Mutating a nanobody against an MmcQ/YjbR family DNA-binding protein

The target is an MmcQ/YjbR family DNA-binding protein from the Terrabacteria group: MTYERFRRLCLAQPEAEQVETWGEATFRVRGRIFAIASPEGQSVSLKASLDDQAGLVAMDPKTFSPSAYTGRFGWVRVRLAGLGVELGEKLVRNAWERTAPRRLVGQNARRR

The starting nanobody, numbered sequentially along the chain: EVQLVESGGGLVQAGGSLRLSCVASGITIEGDIMAWYRQPPGNERDWVATIYESRTVYADSVKGRFTVSRDNAKNTLYLQMNSLEPEDTATYYCWDFDYAIWGQGTLVTVSS

In silico complex, binder last:
């Protein structure tokens, strides 16, 4: 998928905002980062679990790898060119859910 | 309004111990990836230790001597420093990855 599509997926999450930090686009909910885009827009990092990271890397190691420094805590680096829209939507939603306050996640689930 | 404030630095003799505190205000640090960094005089800021949930990771130079911990009820990150060496002399900084914010630092001076 393109960076613009990824950006829109992030900003579609409840209370999501984009904040520039050190020349990188960070995507946040209530101030906490759930996604970071590289300056060139070719790759992103997403908050995930160690289990999900391992599964993604095993499935497609050219698209998915552990993020630098934070990969040991479940963050996954994603090459956007290899990321399909359907999986991207799921990964962005899961990153947001792992980051948002539990009350906001519960409110969002009731609105579906 | 969002701040990390370090304290507990000071002058200590080699072999001594100090406990640093990092009190967060305007945010809740529970569940965040948090770290201690240090900047020796005239040098770059070096990573010291990271905590995420119950997992901790240390730089080789401090492993076995330093312990990072978190008290969620007090919204405070700690660094227990034992067996201090003159090479541990630095300004110590608290870092919250989830919010991408630094504390202002606390100076530790270890005399021989």

All structures and binding changes here are computed predictions, not measurements.

1. I33->S + V57->D + D98->Y. Binder I33 and V57 rest against target F73, and V57 also meets target R72. Binder D98 lies against target R32, salt-bridges K47 and hydrogen-bonds backbone to backbone with the target's own I33. The predicted binding call is a large loss against the starting design, which remains the current lead. No reliable pose emerges, but giving up two hydrophobic side chains and a charge pair is a plausible cause.

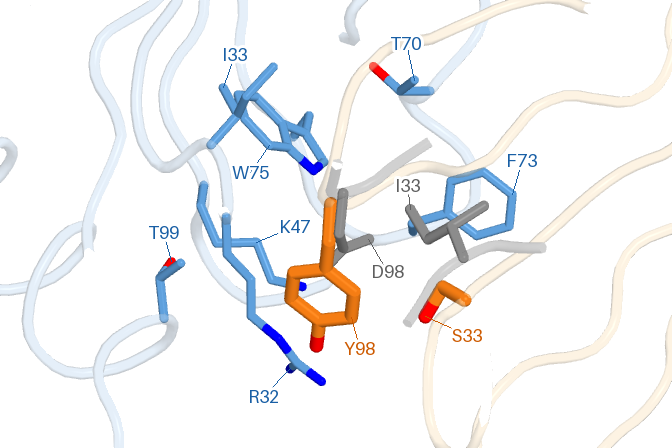
D98->Y and I33->S near target R32, K47 and F73, with old side chains gray, new ones orange and target residues blue. In every panel, a dashed line is a polar contact in that particular model; the discussion ignores those that don't recur across predictions.

2. I33->F + A100->E. Binder I33 in CDR1 contacts target F73, while A100 in CDR3 grazes target T21, R28 and I33. The modelled complex is likely much looser than with the current lead. Its geometry is uncertain. The ring may be too bulky, or glutamate may sit badly beside the target's isoleucine.

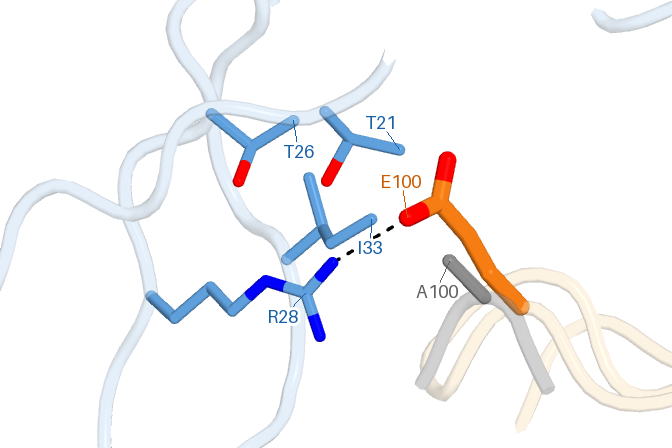
A100->E with target T21, R28 and I33.

3. I33->V + T50->N + F97->I. Binder I33 and T50 touch target F73, and binder F97 nestles against target I36, T70 and W75. This variant is predicted to be strongly affinity-lowering. There is no dependable structure to inspect, though smaller side chains at 33 and 97 could leave a largely hydrophobic surface poorly covered.

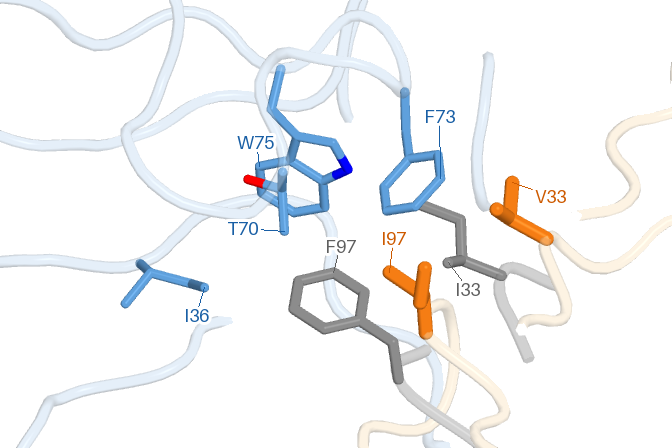
F97->I and I33->V with target I36, T70, F73 and W75.

4. Y52->P + Y99->K. Binder Y52 leans on target F73. Binder Y99 covers target G31 and R32 and hydrogen-bonds to R28 and R32. So here's the deal: this variant is expected to bind far worse than the current lead. It cannot be placed with confidence. Proline may distort CDR2, and lysine would bring positive charge close to two target arginines.

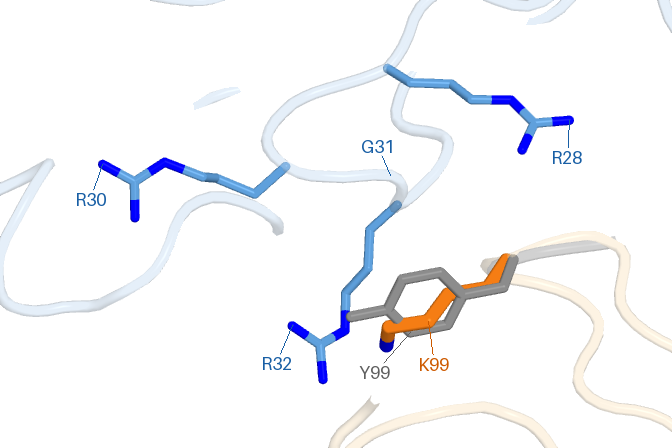
Y99->K laid onto the earlier design's pose, with target R28, G31 and R32.

5. T28->F + Y52->F + D98->E. Binder T28 makes a backbone hydrogen bond to target R32, Y52 touches target F73, and D98 pairs with target K47. The mutant should, by prediction, bind less avidly than the current lead. F52 keeps its contact, and E98 keeps aspartate's interactions while adding a salt bridge to target R32. However, F28 only brushes that arginine, and binder Y99 loses its hydrogen bond to it. The lost bonds may outweigh the new charge pair.

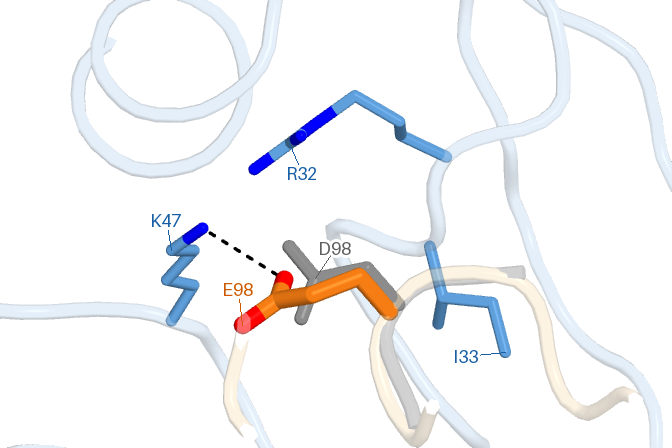
D98->E with target R32, I33 and K47.

6. T28->Q + F97->V + A100->I. Binder T28 bonds to target R32, F97 sits against target I36, T70 and W75, and A100 makes only glancing contact. When it comes to this combination, predicted binding gets much worse than the current lead's. No trustworthy pose results. As in design 3, a smaller aliphatic group replaces the ring at 97, a reasonable suspect that neither design isolates.

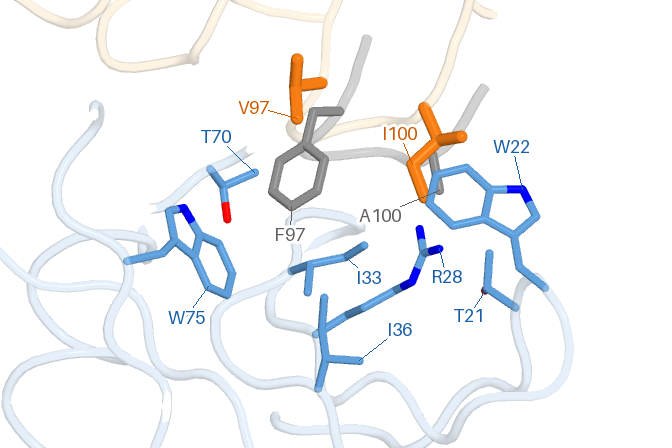
A100->I and F97->V with target W22, I36, T70 and W75.

7. D32->I + Y52->I. Binder D32 salt-bridges target R32, and Y52 rests on target F73. The computed call is a large loss against the current lead. The binding mode is unresolved. Isoleucine at 32 offers the arginine no polar partner, which may matter, but the change at 52 could also contribute.

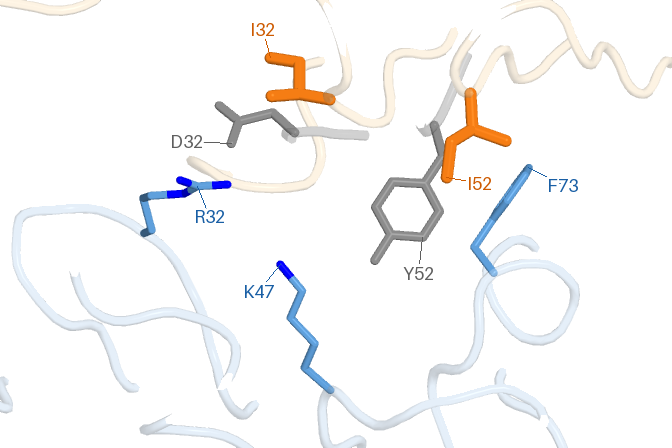
Y52->I and D32->I with target R32, K47 and F73.

8. T28->D + D32->S. Both CDR1 residues engage target R32, T28 by a backbone hydrogen bond and D32 by a salt bridge. The modelled complex is likely tighter than with the current lead, so both mutations carry forward. D28 keeps the backbone bond and S32 hydrogen-bonds to the arginine, which also gains a backbone bond from binder E30 and a salt bridge from binder D98. Moving the negative charge may let CDR1 and CDR3 surround it more fully.

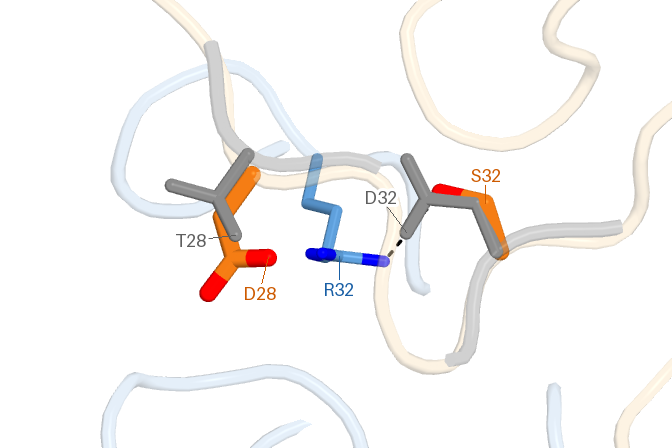
T28->D and D32->S with target R32.

9. I29->M + Y52->D + R55->I. Binder I29 skims target R32, Y52 touches target F73, and R55 hydrogen-bonds to the backbone of target R72. This variant is predicted to be affinity-enhancing and becomes the current lead. M29 has no lasting contact, D52 and I55 both meet target F73, and binder V57 loses touch with that ring. Swapping a positive residue near target R72 for a hydrophobic one may help, although the three effects cannot be separated.

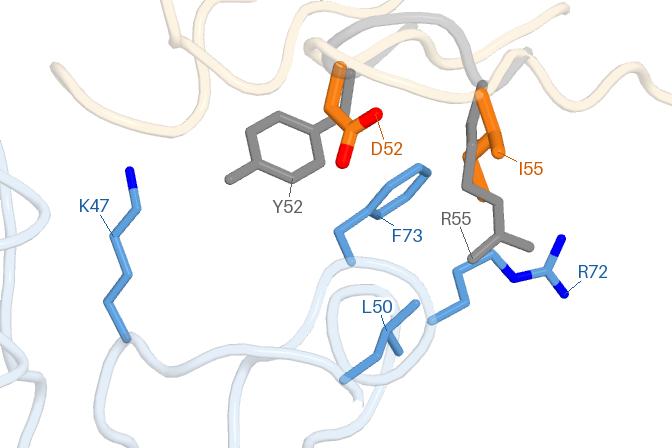
R55->I and Y52->D with target K47, L50, R72 and F73.

10. E30->D + T50->N + D52->Y. Binder E30 has a backbone bond to target R32, while T50 and D52 contact target F73. Here's the deal with this one: it is predicted to bind better than the current lead, and all three mutations stay. Each position keeps its partner, and binder V57 returns to target F73. Restoring tyrosine plausibly gives that ring a better neighbor than a carboxylate. N50 also appeared in design 3, so a losing combination doesn't condemn every member.

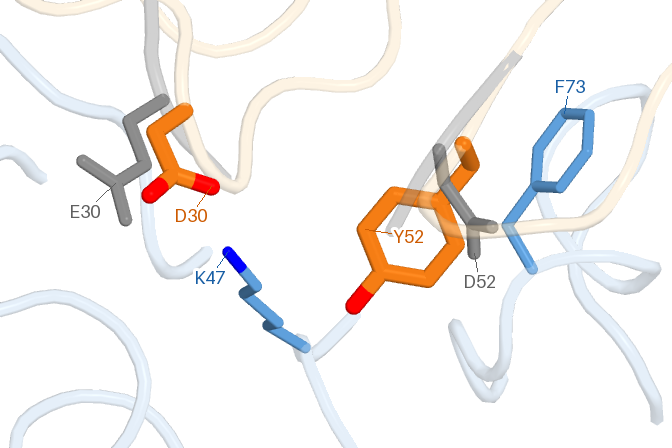
D52->Y and E30->D with target K47 and F73.

11. G31->L + I33->R + Y99->F. Binder G31 lightly touches target R32 and K47, binder I33 sits against target T70 and F73, and Y99 hydrogen-bonds to target R28 and R32. The mutant is expected to bind far less avidly than the current lead. Without a credible pose the reasons are guesses: arginine puts charge into a packing site, leucine may crowd the loop, and phenylalanine lacks tyrosine's hydrogen-bonding hydroxyl.

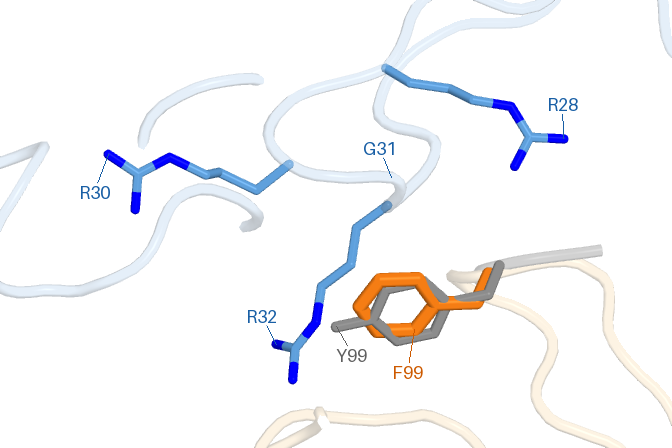
Y99->F with target R28, G31 and R32.

12. Y52->I + I55->M + D98->T. Binder Y52 and I55 lie against target F73, and D98 bridges target R32 and K47. With these mutations, computed binding falls far below the current lead's. The new contacts are unclear, but threonine cannot make either salt bridge, and the CDR2 changes may also disturb packing.

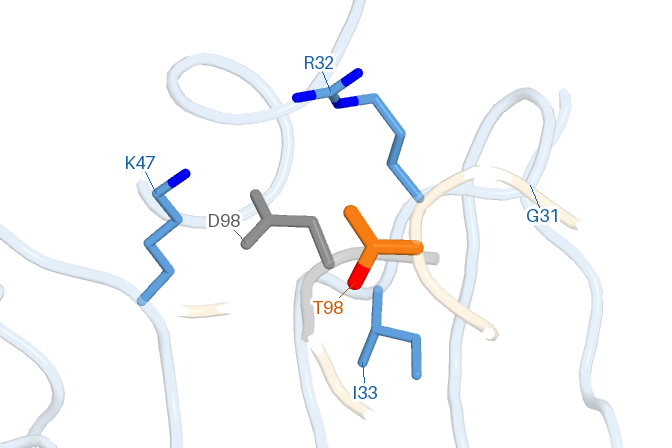
D98->T with target R32, I33 and K47.

13. D28->N + I33->R + D98->T. Binder D28 and D98 engage target R32, D98 also pairs with target K47, and binder I33 meets target T70 and F73. The predicted call is a heavy loss against the current lead. No convincing arrangement appears. Removing two acids and adding an arginine probably suits this positively charged site poorly.

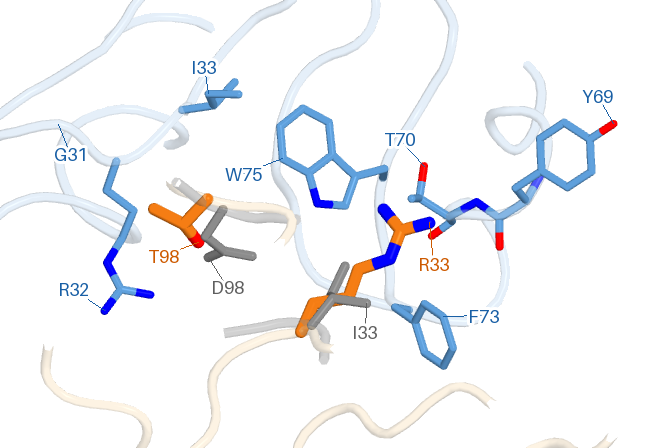
I33->R and D98->T laid onto the earlier design's pose, with target R32, T70 and F73.

14. F97->M + D98->Y + Y99->S. This CDR3 stretch spans the target's I36, T70 and W75 patch and its basic R28, R32 and K47. The modelled complex is likely far looser than with the current lead. Its structure is uncertain, but replacing a packing ring, an acid and a hydrogen-bonding tyrosine together probably removes much of the loop's grip.

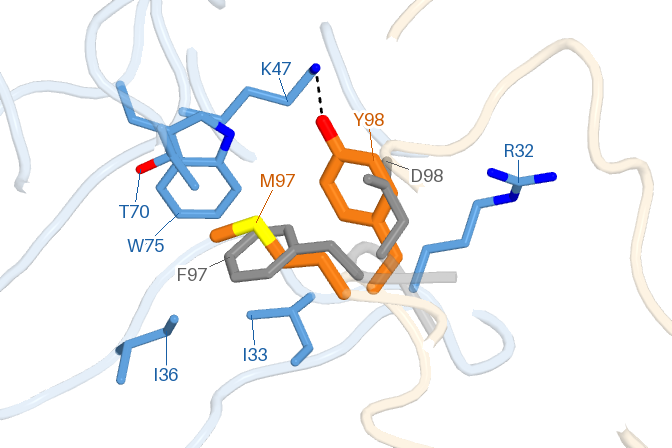
D98->Y and F97->M with target R32, I36, K47 and W75.

15. Y52->D + Y99->T. Binder Y52 contacts target F73, and Y99 lies over target G31 and R32. This variant is predicted to be sharply affinity-lowering relative to the current lead. It yields no reliable pose. Since D52 was tolerated in design 9, suspicion falls more on shortening Y99, though the surrounding sequence differs.

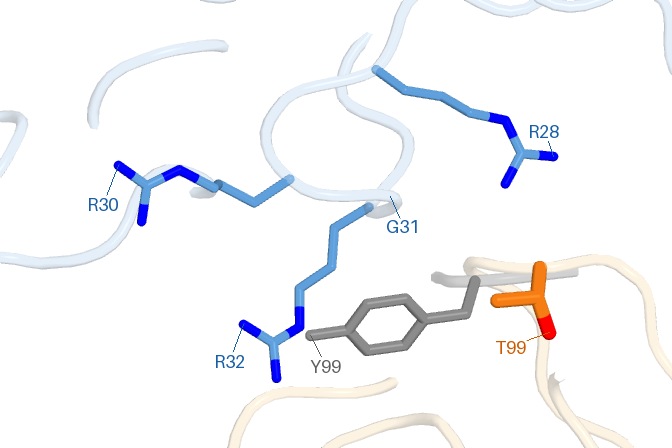
Y99->T with target R28, G31 and R32.

16. D28->T + N50->T + T56->I. Binder D28 makes a backbone bond to target R32, N50 touches target F73, and T56 has no consistent target partner. The deal here is that the variant is predicted to bind far worse than the current lead. T28 and T50 keep the same contacts and I56 gains none, so the contacts don't explain the drop.

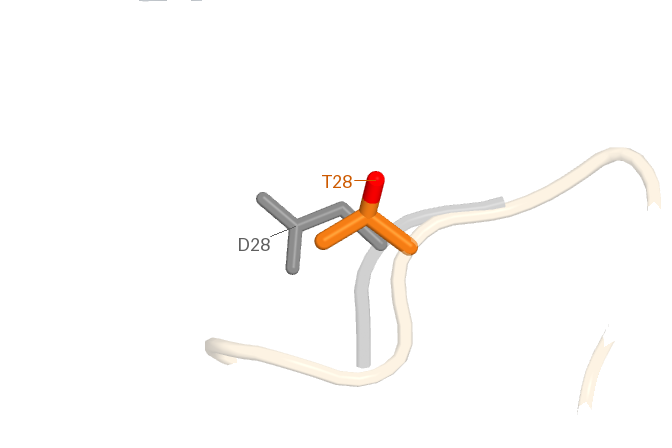
D28->T, with no target residue close enough to be drawn.

Design 10 is the overall best, with a confidently modelled interface and far better predicted binding than the start. Its net mutations are T28->D + I29->M + E30->D + D32->S + T50->N + R55->I, giving: EVQLVESGGGLVQAGGSLRLSCVASGIDMDGSIMAWYRQPPGNERDWVANIYESITVYADSVKGRFTVSRDNAKNTLYLQMNSLEPEDTATYYCWDFDYAIWGQGTLVTVSS

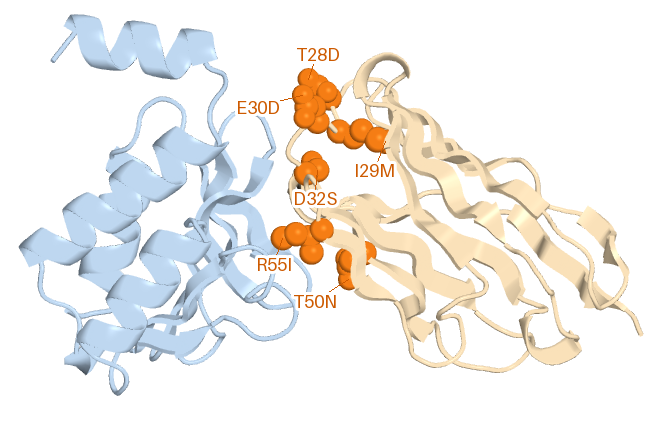
The whole final complex, with the target pale blue, the binder pale orange and side chains that differ from the start as orange spheres.

So what does this target want? The predictions favor polar and acidic partners around target R32. Binder D28 and D30 supply backbone hydrogen bonds, S32 adds a hydrogen bond, Y99 both packs and bonds, and D98 salt-bridges target R32 and K47 while pairing with the strand backbone at target I33.

They also favor close packing on the target's aromatic residues. That means a ring at binder 97 against target I36, T70 and W75, binder W95 and A100 against target W22, and a mostly hydrophobic cradle of binder I33, N50, Y52, I55 and V57 around target F73.

The predictions argue against adding positive charge near this basic site, and against replacing binder I33, F97, D98 or Y99, since every design that changed one of them fared worse. Those mutations always came with others, so the case for any single residue remains an inference.